The starting design is a nanobody that sits against strands and adjoining loops of its target, a dinitrogenase iron-molybdenum cofactor biosynthesis domain-containing protein from Chlamydiota.

Starting nanobody: EVQLVESGGGLVQPGRSLTLSCAASGFTVSGYIMGWYRQAPGKQRELVAAIRLRRTDYADSVKGRFTISRDNAKNSIYLQMNSLRPEDTALYYCAARYYRFSGSKIYWGQGTQVTVSS

Target: MKILVPSQGEDIISKIDNHFAKAKHFIFMDTDKDVWEIFENEFIHEKHSGDKIANKAKDLKIDTFIVKNIGPHAFDILTNQGIKIFYYEKGSIKDAISKLKKNELSQMFKANKKHGAILGED

Structure prediction before any mutation:
């Protein structure tokens, strides 16, 4: 799996960020190679930042996102590319990925914007 | 602002040792691919050593002689250079690799000169 997670910090023990589009960093994880990388969000101050991040996910061959919140446009862009989106409320990115590998995270089928349900932000 | 400041270069005789230091500011080194590159006159800049987390990688020409390390408390990386040879003469650069959604970027230090000569 090639996973992206919005991050409050610069490493895998950092907490998941509440925001998809306005996270300063994302953590990339390739579970097959057991490697992770930090991505800087170059779109953080741009209009439609979430859409731009989502459009880049295909080029990076991302198959999975773990988010707390995501907007409807970004959600639709990702899901139209066949990318799966999973919910994680709080905790470290390392823990979120561990739970995903154990099938302990709920898959999102709608965006989330205002609560832990699917109605996203962008 | 990202800044990388190298130090510790100098003139040394073959077979001797030097330690290079790189102090980073504007980011935390522990989450990034940090590296040492070198450029000899008339040659392309080449990777010497890289470190990220617990992984280290070395150019074949320096394996067993050079050691990269990281001190997170000082936000710094080091290059211990043992058994120096004249062909190690170069300008040595500290670098940090950033990934972005549109591609990777490398931030460079100013360089510190290492000269190995009799």
């Amino acid at each position: 799996m090639k996973i992206l997670v919005p991050s409050q910090g610069e490493d895998i023990i950092s907490k998941i960020d509440n925001h998809f589009a306005k996270a300063k960093h994302f953590i990339f994880m390739d579970t097959d190679k057991d490697v992770w990388e930090i991505f800087e969000n170059e779109f953080i101050h741009e209009k439609h930042s979430g859409d731009k991040i989502a459009n880049k996910a295909k080029d990076l061959k991302i198959d999975t996102f773990i988010v707390k919140n995501i907007g409807p446009h970004a959600f639709d862009i990702l899901t139209n590319q066949g990318i799966k989106i999973f919910y994680y409320e709080k905790g470290s990115i390392k823990d979120a990925i561990s739970k995903l590998k154990k099938n302990e995270l709920s898959q999102m089928f709608k965006a989330n914007k205002k609560h832990g349900a699917i109605l996203g932000e962008d | 602002e990202v800044q990388l400041v190298e130090s510790g270069g100098g003139l040394v005789q073959p077979g001797r040792s030097l330690t290079l230091s790189c102090a980073a500011s504007g980011f935390t080194v522990s989450g990034y691919i940090m590296g040492w590159y070198r450029q000899a006159p008339g040659k392309q800049r080449e990777l010497v050593a890289a470190i990220r987390l617990r992984r280290t990688d070395y150019a074949d020409s320096v394996k067993g002689r050079f050691t990269i390390s990281r001190d997170n408390a000082k936000n710094s990386i080091y290059l211990q250079m043992n058994s120096l040879r004249p062909e190690d003469t170069a300008l040595y650069y500290c670098a940090a690799r950033y990934y972005r959604f549109s591609g990777s970027k490398i931030y460079w230090g100013q360089g510190t000169q290492v000269t190995v000569s009799s």

All complexes here are computer models, so every binding outcome is a prediction rather than a measurement. Numbering is sequential along each chain, not by an antibody scheme.

In the binder's CDR1, T28 and Y32 hydrogen-bond to target E10. In CDR2, R52 and L53 meet the target strand carrying W36 and E37. CDR3 residues Y98 to S102 follow that strand into the next loop, with F101 also reaching a target helix. Each variant mutates the baseline, the best binder so far.

## Variant 1

Q: What does R55->K do in CDR2?

A: Predicted affinity is about the same, and the baseline stays. R55 has no stable contact with the target, and lysine only grazes target D34. Exchanging one positive side chain for another at the rim appears to matter little.

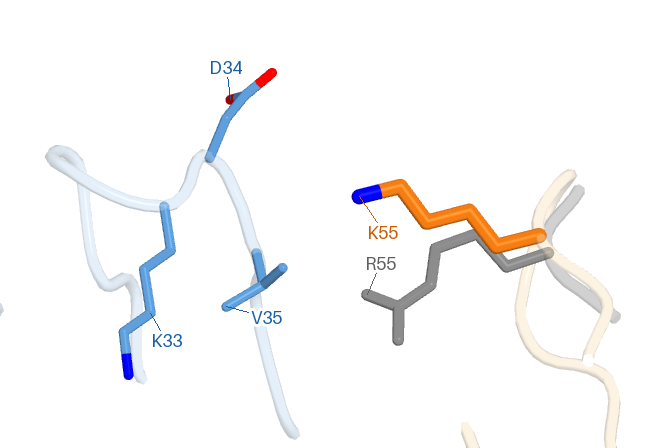
R55->K, with the old side chain in gray, the new one in orange and target K33, D34 and V35 in blue. Throughout, dashed lines are the polar contacts of just the one model drawn; the text follows the consensus of the predictions, so the two can differ.

## Variant 2

Q: How does F101->Y, adding a hydroxyl in CDR3, fare?

A: It brings a large predicted loss. F101 nestles among target F26, F39, F43, I53 and L60, and also contacts N41, E42 and K56. The tyrosine variant cannot be placed reliably, so the reason is an inference: this largely nonpolar pocket may lack room or a hydrogen-bond partner for the hydroxyl.

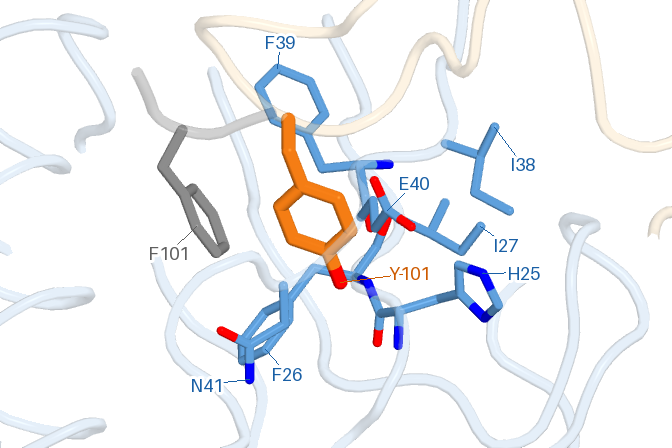
F101->Y, overlaid on the baseline pose near target F26, F39 and N41.

## Variant 3

Q: What follows from G31->N together with F101->N?

A: The modelled interaction gets much weaker, with no dependable pose. In the baseline, G31 only brushes target E10 and I38, while F101 fills the pocket. A small polar amide is probably a poor substitute for that ring, although the two mutations are not separated here.

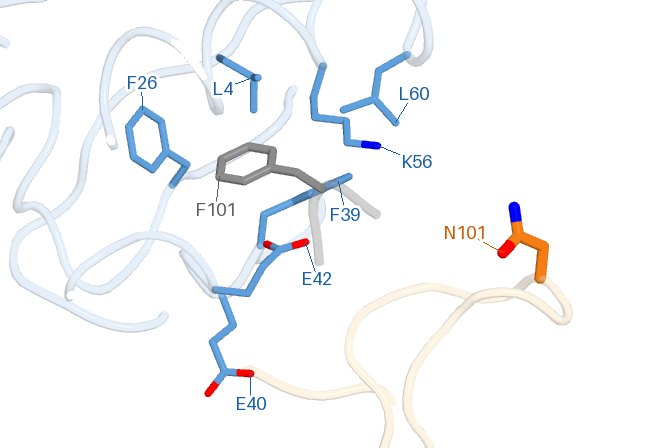
F101->N, overlaid on the baseline pose near target F26, F39 and L60.

## Variant 4

Q: What is the effect of R52->L in CDR2?

A: It is expected to reduce affinity sharply. R52 forms a salt bridge with target E37 and a hydrogen bond to the backbone of target W36. Leucine's side chain can make neither, which may explain why the variant finds no clear binding position.

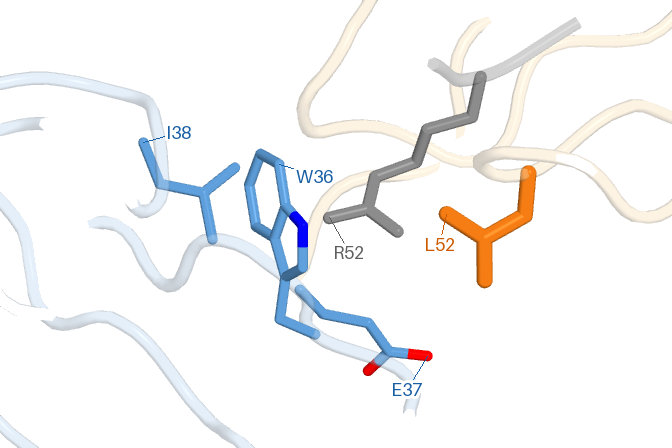
R52->L beside target W36, E37 and I38.

## Variant 5

Q: How does R52->G combine with F101->L?

A: The result is a predicted loss, and the pose is uncertain. Glycine removes the side chain that bonds to target W36 and E37, while leucine offers the pocket a nonpolar group without a broad aromatic face. The contacts do not explain why this pair costs less than R52->L alone.

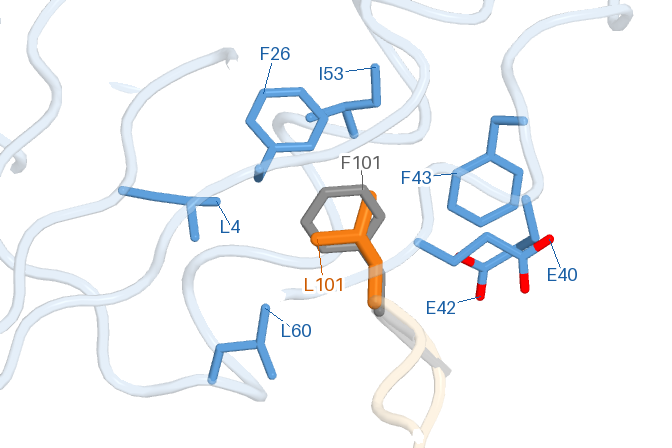
F101->L among target F26, F43, I53 and L60.

## Variant 6

Q: What happens with Y99->L and S104->P, both in CDR3?

A: The modelled interaction gets stronger, and both mutations enter the baseline. Like tyrosine, L99 lies against target E37 and F39 and makes a backbone-to-backbone hydrogen bond with E40, so these contacts need no ring. Neither serine nor proline at 104 holds a target contact. Leucine may fit better, or proline may stiffen the loop, but neither can be credited alone.

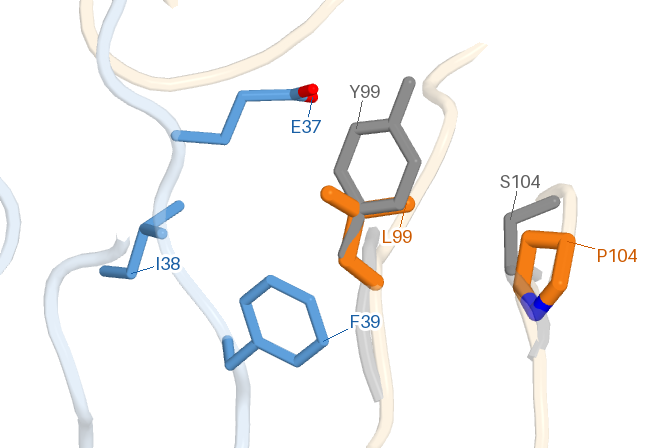
Y99->L and S104->P, with target E37, I38 and F39.

## Variant 7

Q: What does the extra methyl group of S102->T do?

A: Computed affinity holds roughly level, so serine stays. Both residues hydrogen-bond to target E42 through backbone and side chain. Threonine adds packing against target E42 and F43, but an extra contact does not guarantee a predicted gain.

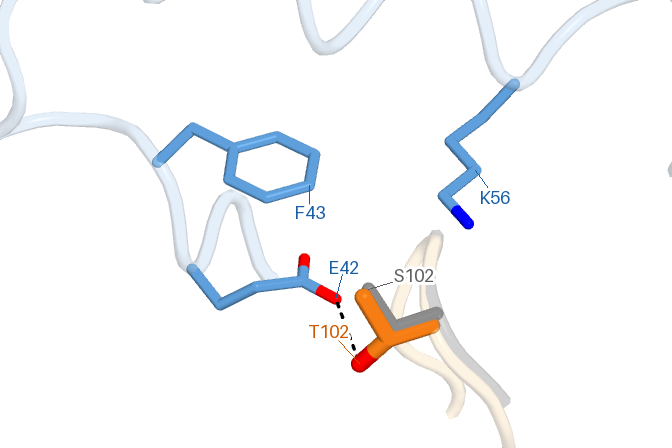
S102->T near target E42, F43 and K56.

## Variant 8

Q: How do F101->H and S102->Y fare together?

A: A large loss is predicted, and the binder's placement becomes unreliable. Histidine keeps a ring at 101, but one smaller and more polar than the pocket seems to prefer. Tyrosine at 102 may be too long to reproduce serine's bond to target E42. Either could contribute.

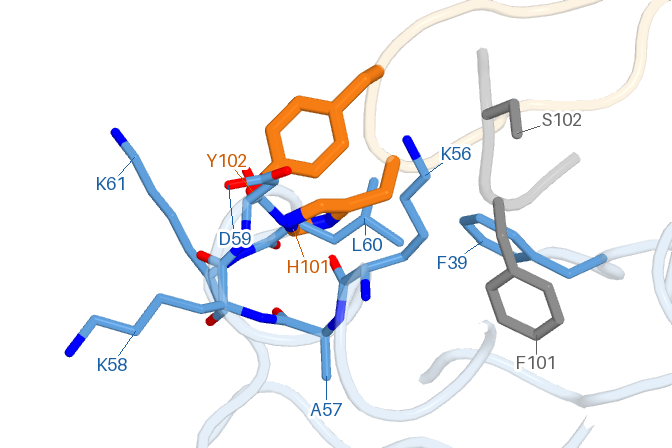
F101->H and S102->Y, overlaid on the baseline pose near target F39, K56 and L60.

## Variant 9

Q: What comes of T28->K and G31->V in CDR1?

A: The modelled interaction is essentially unchanged, and neither is kept. Threonine's side-chain hydrogen bond to target E10 gives way to a backbone bond and packing from lysine, with no salt bridge despite the opposite charges. V31 rests on target W36, which glycine only skimmed. This edge seems to accept alternative contacts.

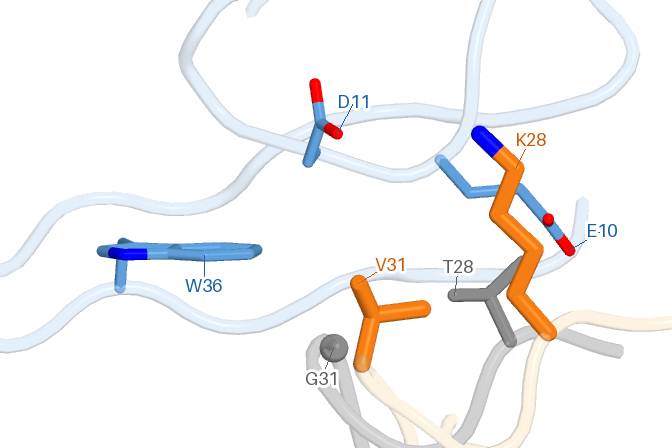
T28->K and G31->V near target E10, D11 and W36.

## Variant 10

Q: What is the outcome of R100->Y with F101->Q?

A: Expected affinity falls steeply. In the baseline, R100 leans on target E42 and F101 occupies the pocket. No trustworthy pose shows what replaces those contacts. Burying glutamine's polar amide could be costly, but this pair cannot reveal what either mutation does alone.

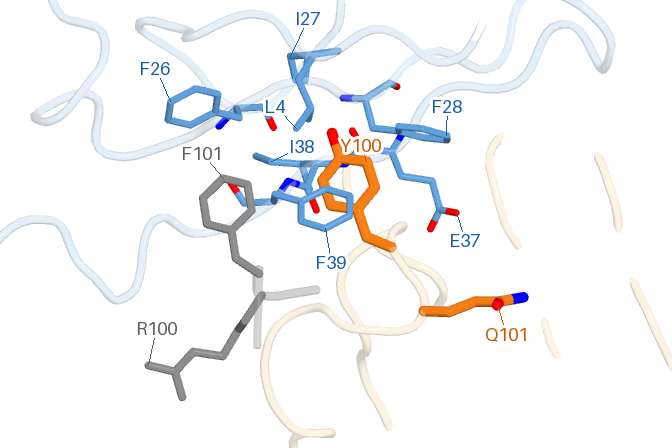
R100->Y and F101->Q, overlaid on the baseline pose near target L4, F26 and F39.

## Variant 11

Q: What if F27->D accompanies F101->Y?

A: Predicted binding is far weaker, with no settled pose. Binder F27 makes only glancing contact with target E10, and aspartate would put a like charge near that glutamate. Since F101->Y alone already gives a large predicted loss, the share due to position 27 is unknown.

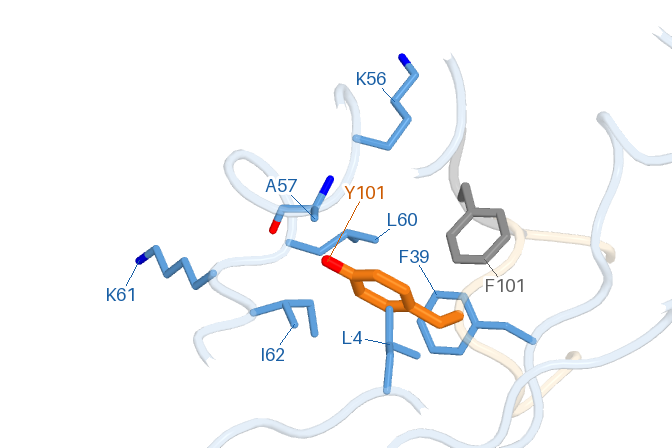
F101->Y, overlaid on the baseline pose near target L4, F39 and L60.

## Variant 12

Q: How does the binder respond to Y32->D and F101->L?

A: The pair is expected to reduce affinity greatly, and its pose is unresolved. Y32 hydrogen-bonds to target E10 and lies against I38. Aspartate offers less packing surface and may repel E10, while leucine at 101 probably fills the pocket less completely than phenylalanine.

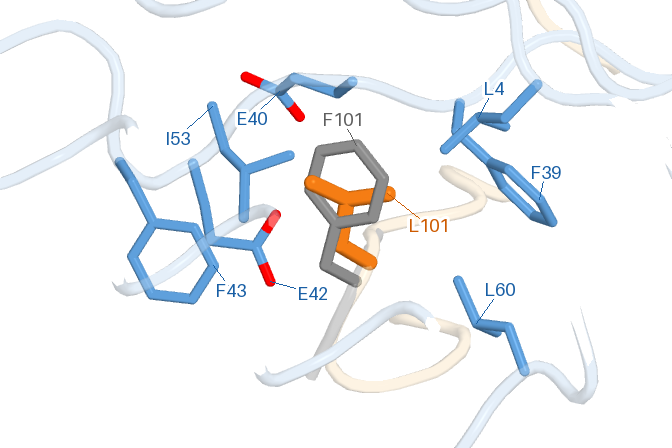
F101->L among target L4, F39, F43 and I53.

## Variant 13

Q: What does R100->Y do by itself?

A: It gives a large predicted gain and joins the baseline. Arginine packs against target E42 alone, whereas tyrosine spans both E40 and E42. A positive charge might look ideal beside two glutamates, but R100 forms no salt bridge there, and a flat ring seems to cover them better. This also points to F101->Q as the likely problem in variant 10.

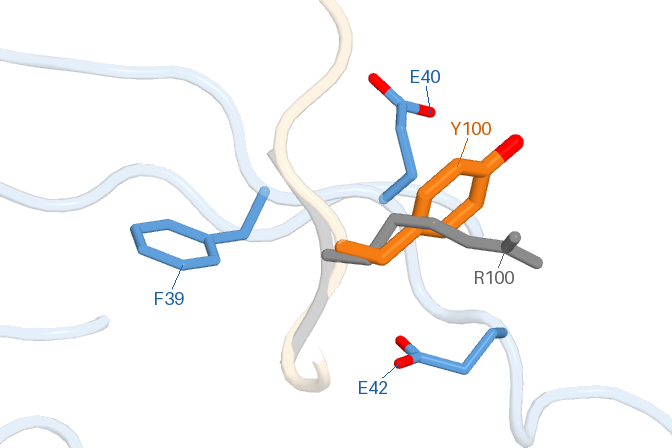
R100->Y beside target F39, E40 and E42.

## Variant 14

Q: What results from L99->A together with Y100->R?

A: The modelled interaction weakens, so L99 and Y100 stay. Alanine keeps the backbone bond to target E40 and still meets E37 and F39, though with a smaller side chain. Arginine gives up the packing on E40, and binder Y32 also loses its hydrogen bond and packing there. Reversing the previous mutation could account for the loss, leaving alanine's part unclear.

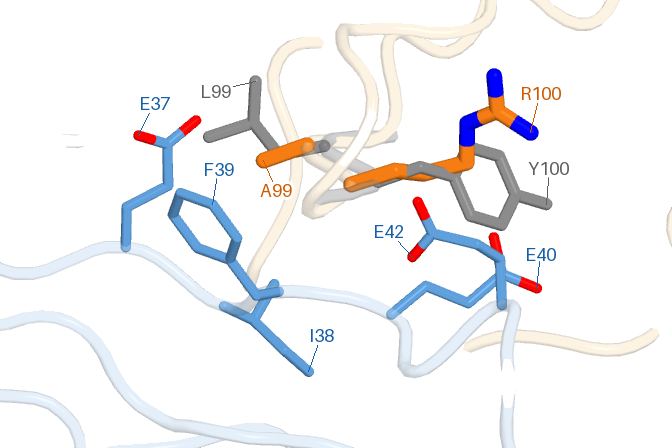
L99->A and Y100->R along target E37, F39, E40 and E42.

## Variant 15

Q: What do I33->T in CDR1 and R54->S in CDR2 do?

A: They are expected to enhance affinity, and both are carried forward. Neither position has a lasting target contact before or after. However, binder R52 regains its salt bridge with target E37, present at the start but missing from the preceding baseline's model. The effect may be indirect, through the positioning of R52, and cannot be assigned to one mutation.

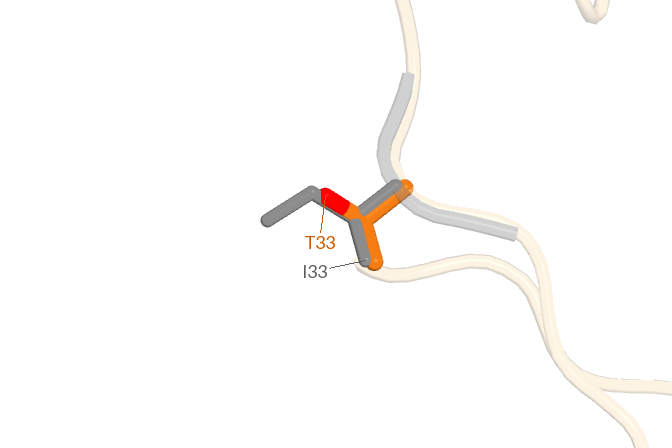
I33->T, with no target residue close enough to be drawn.

## Variant 16

Q: How does Y32->R fare alongside R52->G?

A: The modelled interaction becomes much weaker. R32 replaces tyrosine's hydrogen bonds to target E10 and E40 with salt bridges and still contacts I38. G52 loses the bonds to target W36 and E37. Elsewhere, binder R97 picks up a salt bridge with E37, while binder T28 loses a hydrogen bond to E10. The new charge pairs apparently cannot make up for the lost hydrogen bonds and ring packing.

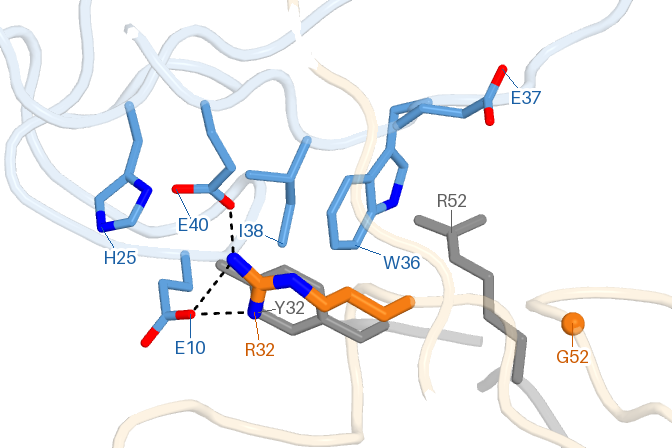
Y32->R and R52->G, with target E10, W36, E37, I38 and E40.

## Variant 17

Q: What is the effect of F101->E?

A: The predicted loss is large, and no convincing pose emerges. The baseline's F101 contacts target L4 as well as the pocket residues described earlier. Glutamate would bury a charge among nonpolar side chains, close to acidic E40 and E42 of the target, and both features are likely unfavorable.

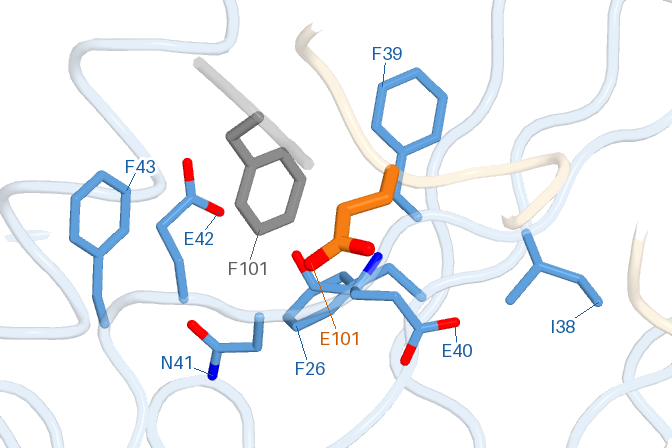
F101->E, overlaid on the baseline pose near target F26, F39, E42 and F43.

## Variant 18

Q: What does F27->Y do in CDR1?

A: It is expected to reduce affinity substantially, so F27 stays. Both rings only graze target E10, and the contacts do not explain the result. The hydroxyl might disturb how CDR1 packs within the nanobody.

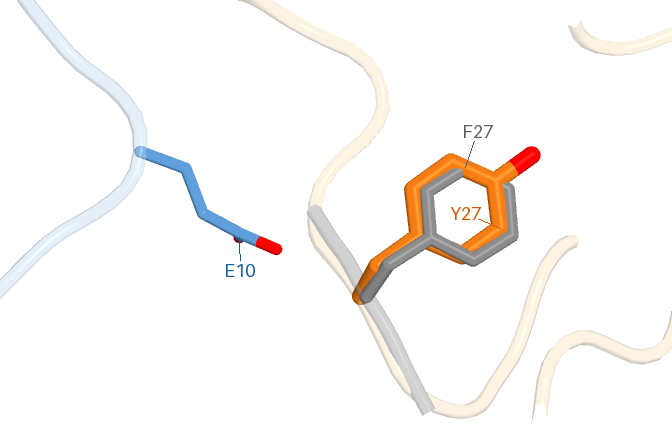
F27->Y near target E10.

## What the target wants

The best design overall is variant 15, with a large predicted gain over the start. It carries I33->T, R54->S, Y99->L, R100->Y and S104->P.

Final nanobody: EVQLVESGGGLVQPGRSLTLSCAASGFTVSGYTMGWYRQAPGKQRELVAAIRLSRTDYADSVKGRFTISRDNAKNSIYLQMNSLRPEDTALYYCAARYLYFSGPKIYWGQGTQVTVSS

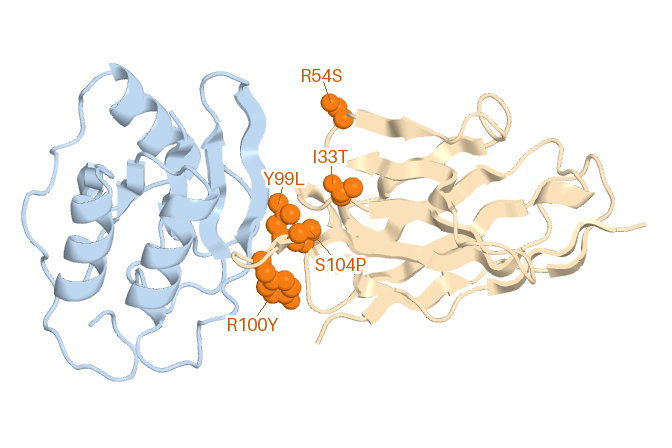
The final complex, with the target in pale blue, the binder in pale orange and side chains that differ from the start as orange spheres.

The predictions favor phenylalanine at binder position 101, in the nonpolar pocket between the target's strands and helix. Beside it, they favor tyrosine at 100 across target E40 and E42, with leucine at 99 pairing its backbone with E40. A small hydroxyl residue at 102, serine or threonine, suits target E42.

Outside CDR3, the favored designs keep R52 bonded to target W36 and E37, and Y32 reaching target E10, I38 and E40. T33, S54 and P104 belong to favorable pairs, though their separate effects are unknown. Binder positions 28, 31 and 55 tolerate some change.

The predictions argue against smaller, more polar or charged residues at 101, and even an added hydroxyl there or at 27. They also disfavor removing R52, even when new salt bridges form elsewhere. Although this face of the target is acidic, the models appear to reward close packing and well-placed bonds more than positive charge alone.